# Designing an antibody against a DUF2188 protein

The target is a DUF2188 domain-containing protein from Hyphomicrobiales.

Target sequence: MTKFDYTIEAGLFPGKKSLRSQGVRYKRFETAAEAVRFAIEEMPSSQLRGSVMEVDEARFDDKQIRVLYDSCDFPLSRR

Starting heavy (HC) and light (LC) variable domains, each numbered sequentially: VH: EVQLVESGGGLVQPGGSLRLSCAASGFTISDYLIHWVRQAPGKGLEWVASIYKAVDYKYYADSVKGRFTISADTSKNTAYLQMNSLRAEDTAVYYCAREELGRGSFAFQYWGQGTLVTVSS VL: DIQMTQSPSSLSASVGDRVTITCRASQSVYKFLAWYQQKPGKAPKLLIYSASSLQSGVPSRFSGSRSGTDFTLTISSLQPEDFATYYCQQNVDIPYTFGQGTKVEIK

Computed backbone of the complex, before any changes:
Amino acid sequence: MTKFDYTIEAGLFPGKKSLRSQGVRYKRFETAAEAVRFAIEEMPSSQLRGSVMEVDEARFDDKQIRVLYDSCDFPLSRR
Amino acid sequence: EVQLVESGGGLVQPGGSLRLSCAASGFTISDYLIHWVRQAPGKGLEWVASIYKAVDYKYYADSVKGRFTISADTSKNTAYLQMNSLRAEDTAVYYCAREELGRGSFAFQYWGQGTLVTVSS
Amino acid sequence: DIQMTQSPSSLSASVGDRVTITCRASQSVYKFLAWYQQKPGKAPKLLIYSASSLQSGVPSRFSGSRSGTDFTLTISSLQPEDFATYYCQQNVDIPYTFGQGTKVEIK
Repeated sequence: MTKFDYTIEAGLFPGKKSLRSQGVRYKRFETAAEAVRFAIEEMPSSQLRGSVMEVDEARFDDKQIRVLYDSCDFPLSRR
Repeated sequence: EVQLVESGGGLVQPGGSLRLSCAASGFTISDYLIHWVRQAPGKGLEWVASIYKAVDYKYYADSVKGRFTISADTSKNTAYLQMNSLRAEDTAVYYCAREELGRGSFAFQYWGQGTLVTVSS
Repeated sequence: DIQMTQSPSSLSASVGDRVTITCRASQSVYKFLAWYQQKPGKAPKLLIYSASSLQSGVPSRFSGSRSGTDFTLTISSLQPEDFATYYCQQNVDIPYTFGQGTKVEIK
């Protein structure tokens, strides 16, 4: 079983292209943990569907992001 | 060997249109974020648009939103920038660049040679 | 949007000089700051990524550093081939923004 590395750099591509310039836009994070927390805690729920997190060569959809957030291994404080 | 080659630049009147191409070799274009960056004569660099075909992502600078359309054709391993309603301030050398993955901290390591777009009445 | 303020806009220096160029971000960009060198008629060339990591093939006289939102490119001993324009770029958030550039000229 390959354990997910929450500490490496990540990019987050929000789902549903905004019809306006005000949605959350593509962002980079120093760690995947920060990207996961941002996606779940700060991103509008309308954008979480269809989101992709890129961590090195791997891509994670919104369901996988949720699993990583809910994991007992998640290393950041949740709100 | 990773290479990017731009083409399609030229002289056009205000209000006209041009389509730029960015042909990629040595990698699959859909697996990377591809950017268009422009540089007006004697000026600095300005990001214009990005495409990440594998995740169906496109984004534009406010200065070109609604006028420019970025796209990619995976079968030709080529990205495109369709430029409509061109203005004098769009005059620039247009570069395409490949963003590196997380190991390269998303820096733009590979650039094409640029293609000149001149918008003049 | 994140503004990148680069200074100075130009400088004159002699071969062998230590040259320092500063870039300030209007908000946190973490370590996602790159430095590029551009010579007339050429595409930009990546020098530094991740604020301080030297790109492969780039001479060790180039270095980058970070203090909060202030970033510095240093050329420890300027060489004739280093006379060029240098740009910083934040690559944490779109729109990606470049500094205005610093032209390094022969004194």

All structures here are computed, and every change in binding reflects how a prediction model scores the interface, not a measurement.

## LC Phe32 to Leu, Asp93 to Gln and Ile94 to Tyr

These three swaps leave predicted affinity about level. LC Phe32 lies against target Glu9, Arg28, Phe29 and Glu30, while the smaller Leu keeps only Glu9. LC Gln93 makes no lasting contact, but LC Tyr94 adds a hydrogen bond to target Arg25. Gains and losses may cancel, and the starting design remains the template.

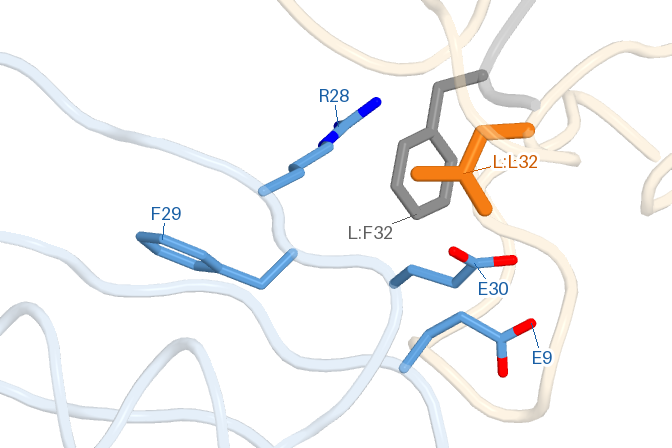
LC Phe32 to Leu, with the old side chain gray, the new one orange and target Glu9, Arg28, Phe29 and Glu30 blue. Dashes in these pictures mark polar contacts in a single prediction; the text follows the consensus of the predictions, so the two can differ.

## LC Val92 to Leu

This variant is superior by the score and becomes the template. The contacts do not show why: Val92, in the third LC loop, forms a backbone-to-backbone hydrogen bond with target Arg28, which Leu only grazes.

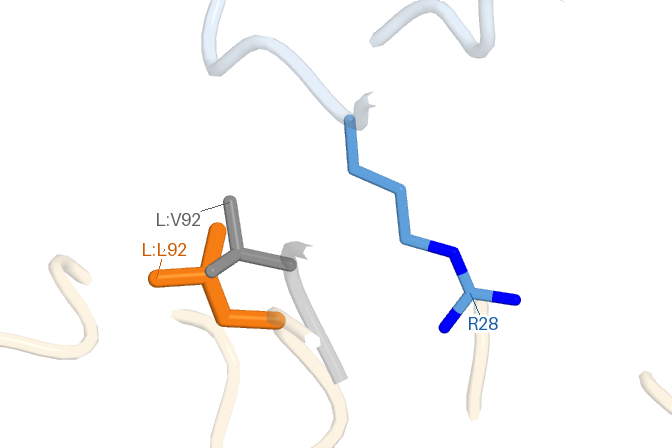
LC Val92 to Leu beside target Arg28.

## HC Val55 to Met, HC Glu99 to Asn and LC Tyr30 to His

Predicted affinity falls sharply, and the model finds no reliable pose. In the template, HC Val55 rests on target Phe13 and Val52, HC Glu99 forms a salt bridge with target Arg28, and LC Tyr30 touches target Glu30. Losing the salt bridge is a plausible cause, but the three swaps cannot be separated. None is kept.

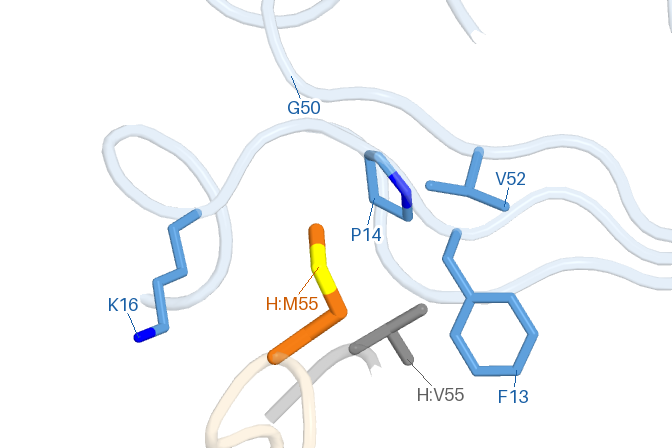
HC Val55 to Met near target Phe13, Pro14, Lys16, Gly50 and Val52.

## HC Phe106 to Leu

The Leu variant is inferior by the score, so Phe stays. Its ring, in the third HC loop, meets target Glu9, Ala10 and Arg28, whereas Leu holds no stable contact. LC Tyr96 also loses its packing against target Arg28, and LC Asp93 its salt bridge to target Arg25, so the cost may lie partly elsewhere.

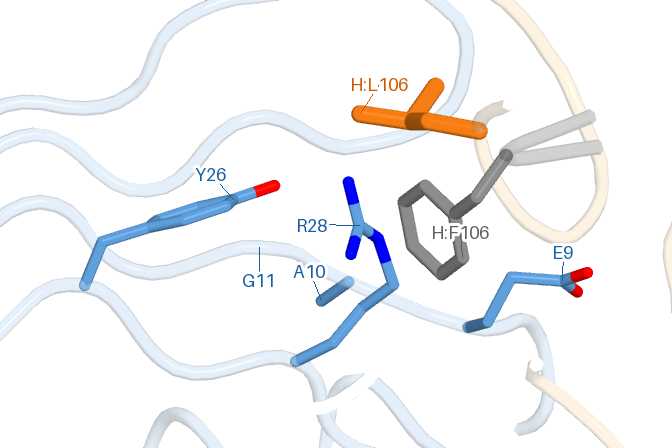
HC Phe106 to Leu among target Glu9, Ala10, Gly11, Tyr26 and Arg28.

## LC Phe32 to Tyr

Adding one hydroxyl makes predicted affinity plunge, and the swap is dropped. Phe sits against target Glu9, Phe29 and Glu30, but Tyr yields no trustworthy pose. A polar group at the ring's tip may fit poorly here, though no contacts confirm it.

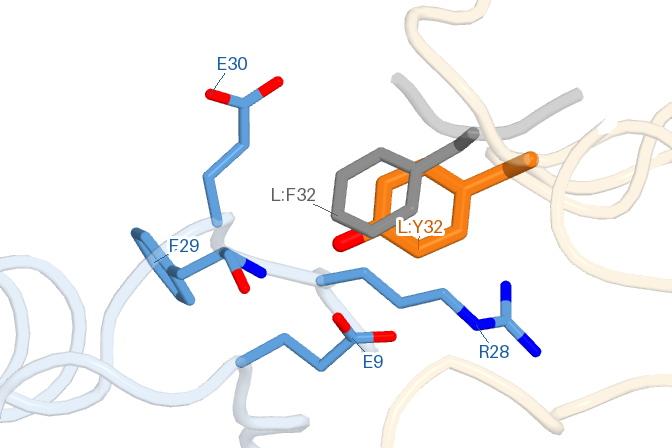
LC Phe32 to Tyr with target Glu9, Arg28, Phe29 and Glu30.

## HC Asp56 to Leu

The score hardly moves, and the template stands. Asp56, in the second HC loop, leans on target Lys16, which Leu merely brushes. Neither that contact nor the negative charge appears essential.

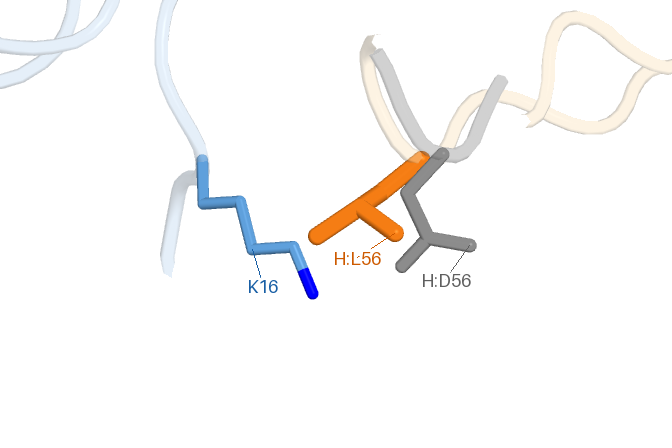
HC Asp56 to Leu next to target Lys16.

## LC Tyr30 to Lys

Predicted affinity rises, and Lys30 joins the template. Both side chains lie against target Glu30, but Lys brings a positive charge to that acidic neighbor, which probably helps even without a salt bridge. Along the same loop, LC Lys31 gains a backbone hydrogen bond to target Glu30, and LC Phe32 settles against target Arg28.

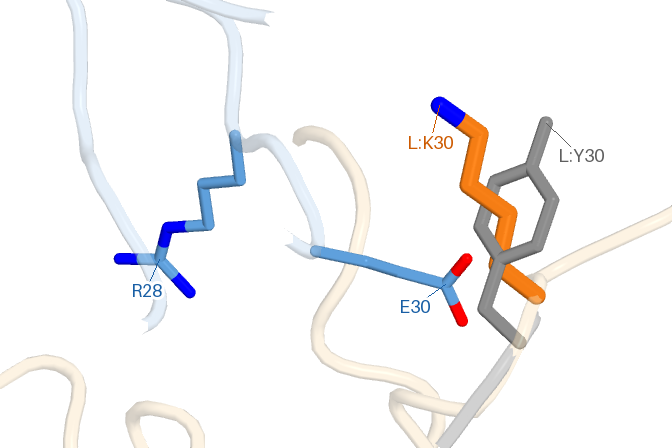
LC Tyr30 to Lys near target Arg28 and Glu30.

## HC Gly102 to Arg

By the score, Arg is superior, and it is carried forward. Gly scarcely touches target Glu9, while the long, positive Arg reaches target Glu57, a likely match of both length and charge. HC Asp31 and Tyr52 also pick up contacts with target Arg59.

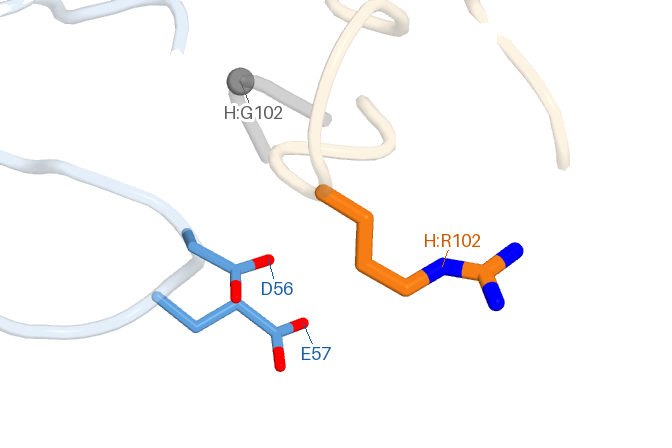
HC Gly102 to Arg near target Asp56 and Glu57, with the old binder laid onto the new pose.

## HC Glu99 to Thr, HC Phe106 to Tyr and LC Tyr96 to Phe

The combination is far inferior by the score and is discarded. Target Arg28 loses both its salt bridge with HC Glu99 and its packing with LC Tyr96. HC Tyr106 adds hydrogen bonds to the target backbone at Gly11 and Glu54, apparently too little to compensate. No single swap can be blamed, though both variants that have removed the charge at HC 99 fare badly.

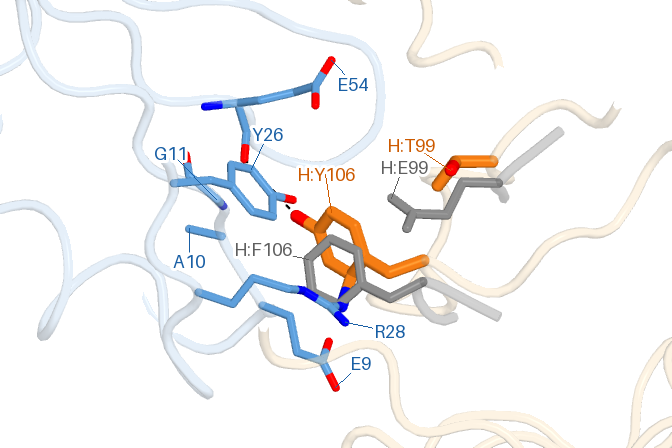
HC Phe106 to Tyr and Glu99 to Thr with target Glu9, Ala10, Gly11, Tyr26, Arg28 and Glu54.

## LC Asp93 to Glu

Predicted affinity falls, and the template keeps Asp. Asp93 forms a salt bridge with target Arg25, whereas Glu, one carbon longer, only skims target Arg25, Tyr26 and Lys27. In this setting, the extra length seems to leave its charge without a firm partner.

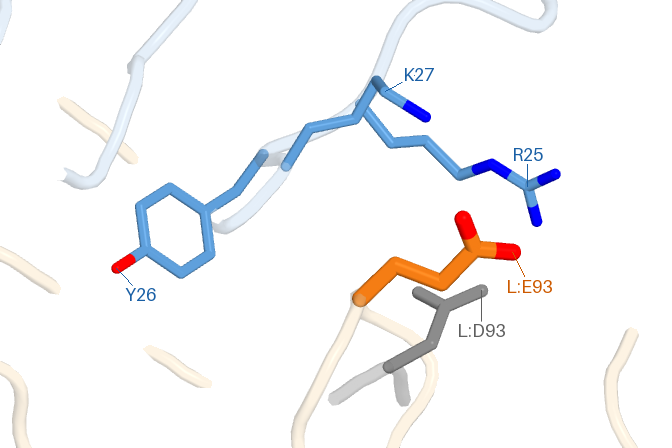
LC Asp93 to Glu beside target Arg25, Tyr26 and Lys27.

## HC Glu100 to Lys

Reversing this charge has no clear effect on the score, and the swap is not adopted. HC Glu100 sits close to the like-charged target Glu57. Lys removes that repulsion but finds no partner, and HC Asp31 and Leu101 each lose a contact, perhaps offsetting any benefit.

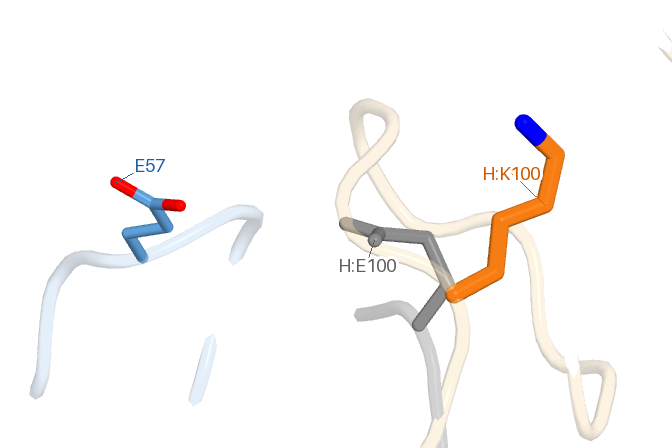
HC Glu100 to Lys near target Glu57.

## HC Ala54 to Pro, HC Glu99 to Asp and LC Asp93 to Glu

Predicted affinity rises steeply, and all three swaps enter the template. HC Pro54 presses against target Arg59, which Ala hardly reaches. HC Asp99 keeps the salt bridge to target Arg28 with a shorter side chain. LC Glu93 trades target Arg25 for Lys27, both packing against it and pairing with its charge. Since the same swap loses ground alone, its value seems to depend on the HC changes, though this variant cannot divide the credit.

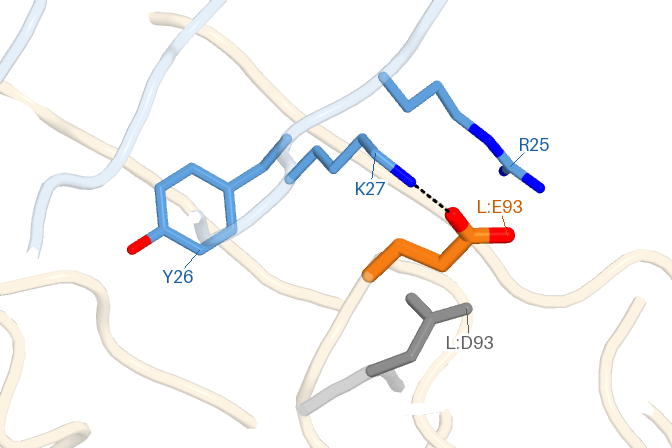
LC Asp93 to Glu, one of three swaps, with target Arg25, Tyr26 and Lys27.

## LC Leu92 to Trp

Trp is markedly inferior by the score, so Leu remains. In this template, Leu92 has a backbone-to-backbone hydrogen bond with target Arg28. Trp replaces it with packing on target Arg28 and Phe29, while HC Tyr57 loses its hold on target Gly15, Lys16 and Gly50. The bulky ring may shift the whole binder.

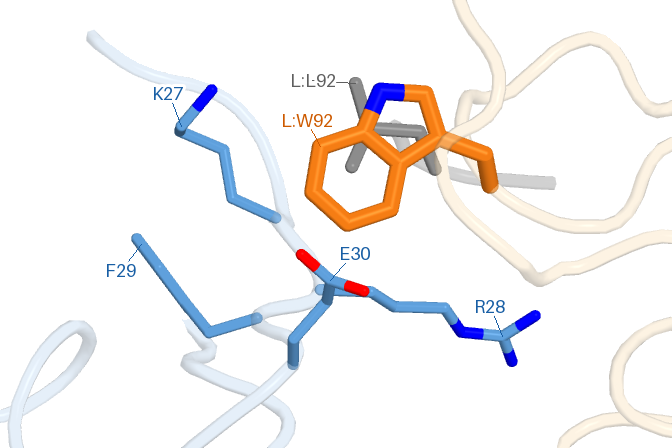
LC Leu92 to Trp against target Lys27, Arg28, Phe29 and Glu30.

## HC Asp99 to Ile

This swap brings a large fall in predicted affinity and is rejected. Nonpolar Ile cannot replace the salt bridge to target Arg28 and makes only glancing contact. With position 99 now changed alone, the case for an acid here is much stronger.

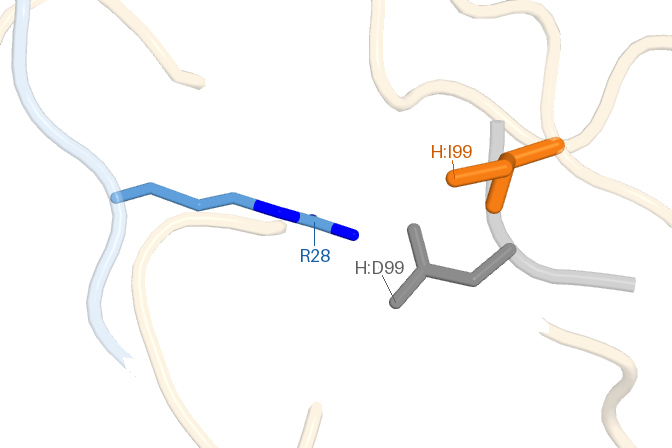
HC Asp99 to Ile facing target Arg28.

## HC Arg102 to Lys

The two score about alike, and the template retains Arg. Here HC Arg102 lies near the like-charged target Arg59, while Lys rests on target Glu57. Either long, basic side chain seems to serve.

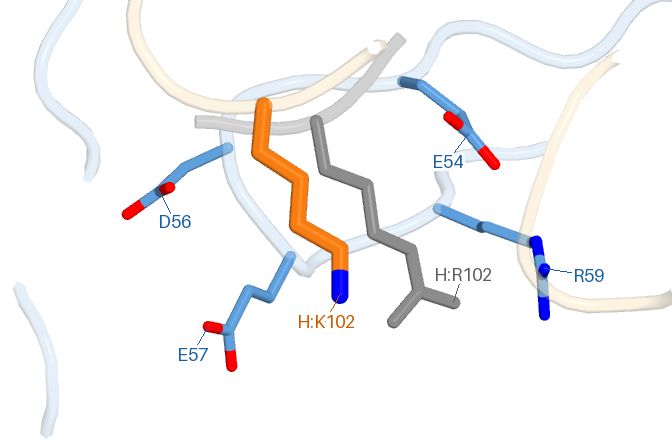
HC Arg102 to Lys with target Glu54, Asp56, Glu57 and Arg59.

## LC Phe32 to Trp

Predicted affinity holds steady, and Phe stays. Trp preserves the packing on target Arg28, Phe29 and Glu30 and extends it to Glu9. That a larger ring fits suggests Tyr's trouble comes from its hydroxyl more than its size.

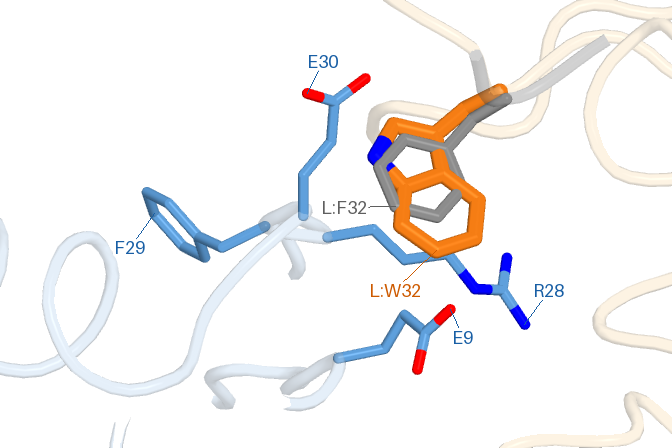
LC Phe32 to Trp with target Glu9, Arg28, Phe29 and Glu30.

## HC Phe106 to Pro

The score is essentially unchanged, as is the template. By now HC Phe106 packs only against target Glu9, and Pro makes faint contact with Glu9 and Arg28. The ring looks dispensable in this template, so Leu's earlier loss does not establish a general need for an aromatic.

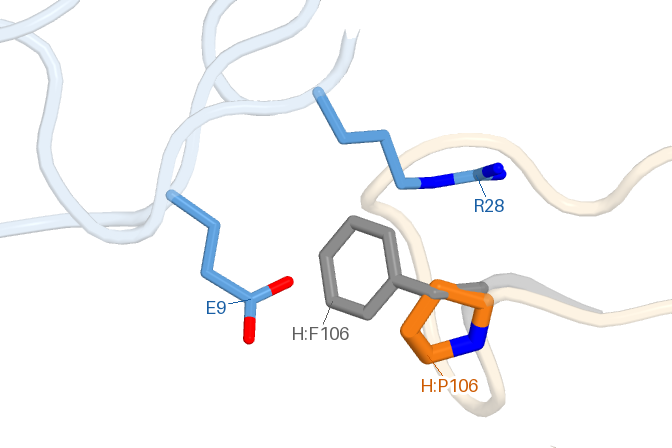
HC Phe106 to Pro near target Glu9 and Arg28.

## LC Glu93 to Asp

Restoring Asp makes predicted affinity fall a long way, so Glu is kept. Asp still forms a salt bridge with target Lys27 but no longer packs against it, and LC Ile94 loses its backbone hydrogen bond to target Tyr26. With HC Pro54 and Asp99 in place, Glu's extra reach appears to let both contacts form.

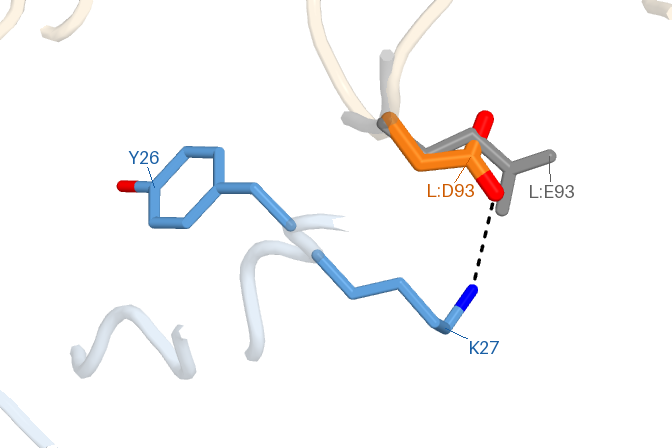
LC Glu93 to Asp beside target Tyr26 and Lys27.

## The final design

The best design carries HC Pro54, Asp99 and Arg102 with LC Lys30, Leu92 and Glu93. It is far superior to the start by the score, and its interface is predicted with confidence.

Final sequences: VH: EVQLVESGGGLVQPGGSLRLSCAASGFTISDYLIHWVRQAPGKGLEWVASIYKPVDYKYYADSVKGRFTISADTSKNTAYLQMNSLRAEDTAVYYCARDELRRGSFAFQYWGQGTLVTVSS VL: DIQMTQSPSSLSASVGDRVTITCRASQSVKKFLAWYQQKPGKAPKLLIYSASSLQSGVPSRFSGSRSGTDFTLTISSLQPEDFATYYCQQNLEIPYTFGQGTKVEIK

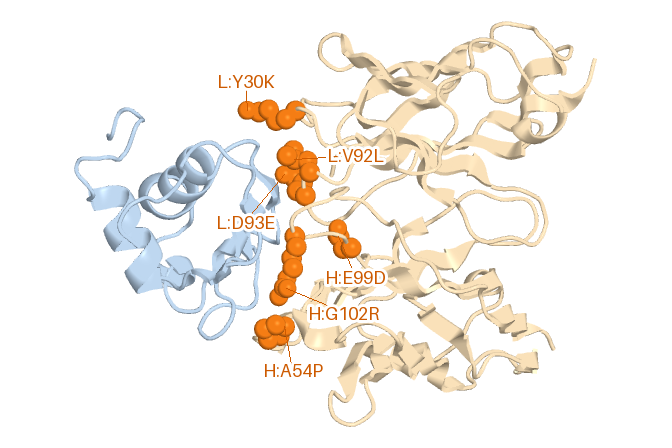
The final complex, with the target pale blue, the binder pale orange and side chains that differ from the start as orange spheres.

## What this target wants

The predictions favor a binder built around target Arg28, with an acid at HC 99 to pair with it and hydrogen bonds from LC Asn91, Leu92 and Tyr96. Next door, target Lys27 is best met by Glu at LC 93, provided HC Pro54 and Asp99 accompany it.

The target's acidic spots suit long, basic side chains: Lys at LC 30 by Glu30, and Arg or Lys at HC 102 toward Glu57. Phe or Trp at LC 32 covers target Arg28 through Glu30. HC Leu33, Tyr52, Tyr57, Tyr59 and Leu101 surround target Phe13 in the final model, although none is varied here.

The predictions argue against an uncharged residue at HC 99, Tyr at LC 32, Trp at LC 92 and probably Leu at HC 106. They also caution against treating Asp and Glu as interchangeable at LC 93, where the preferred length changes with the rest of the binder.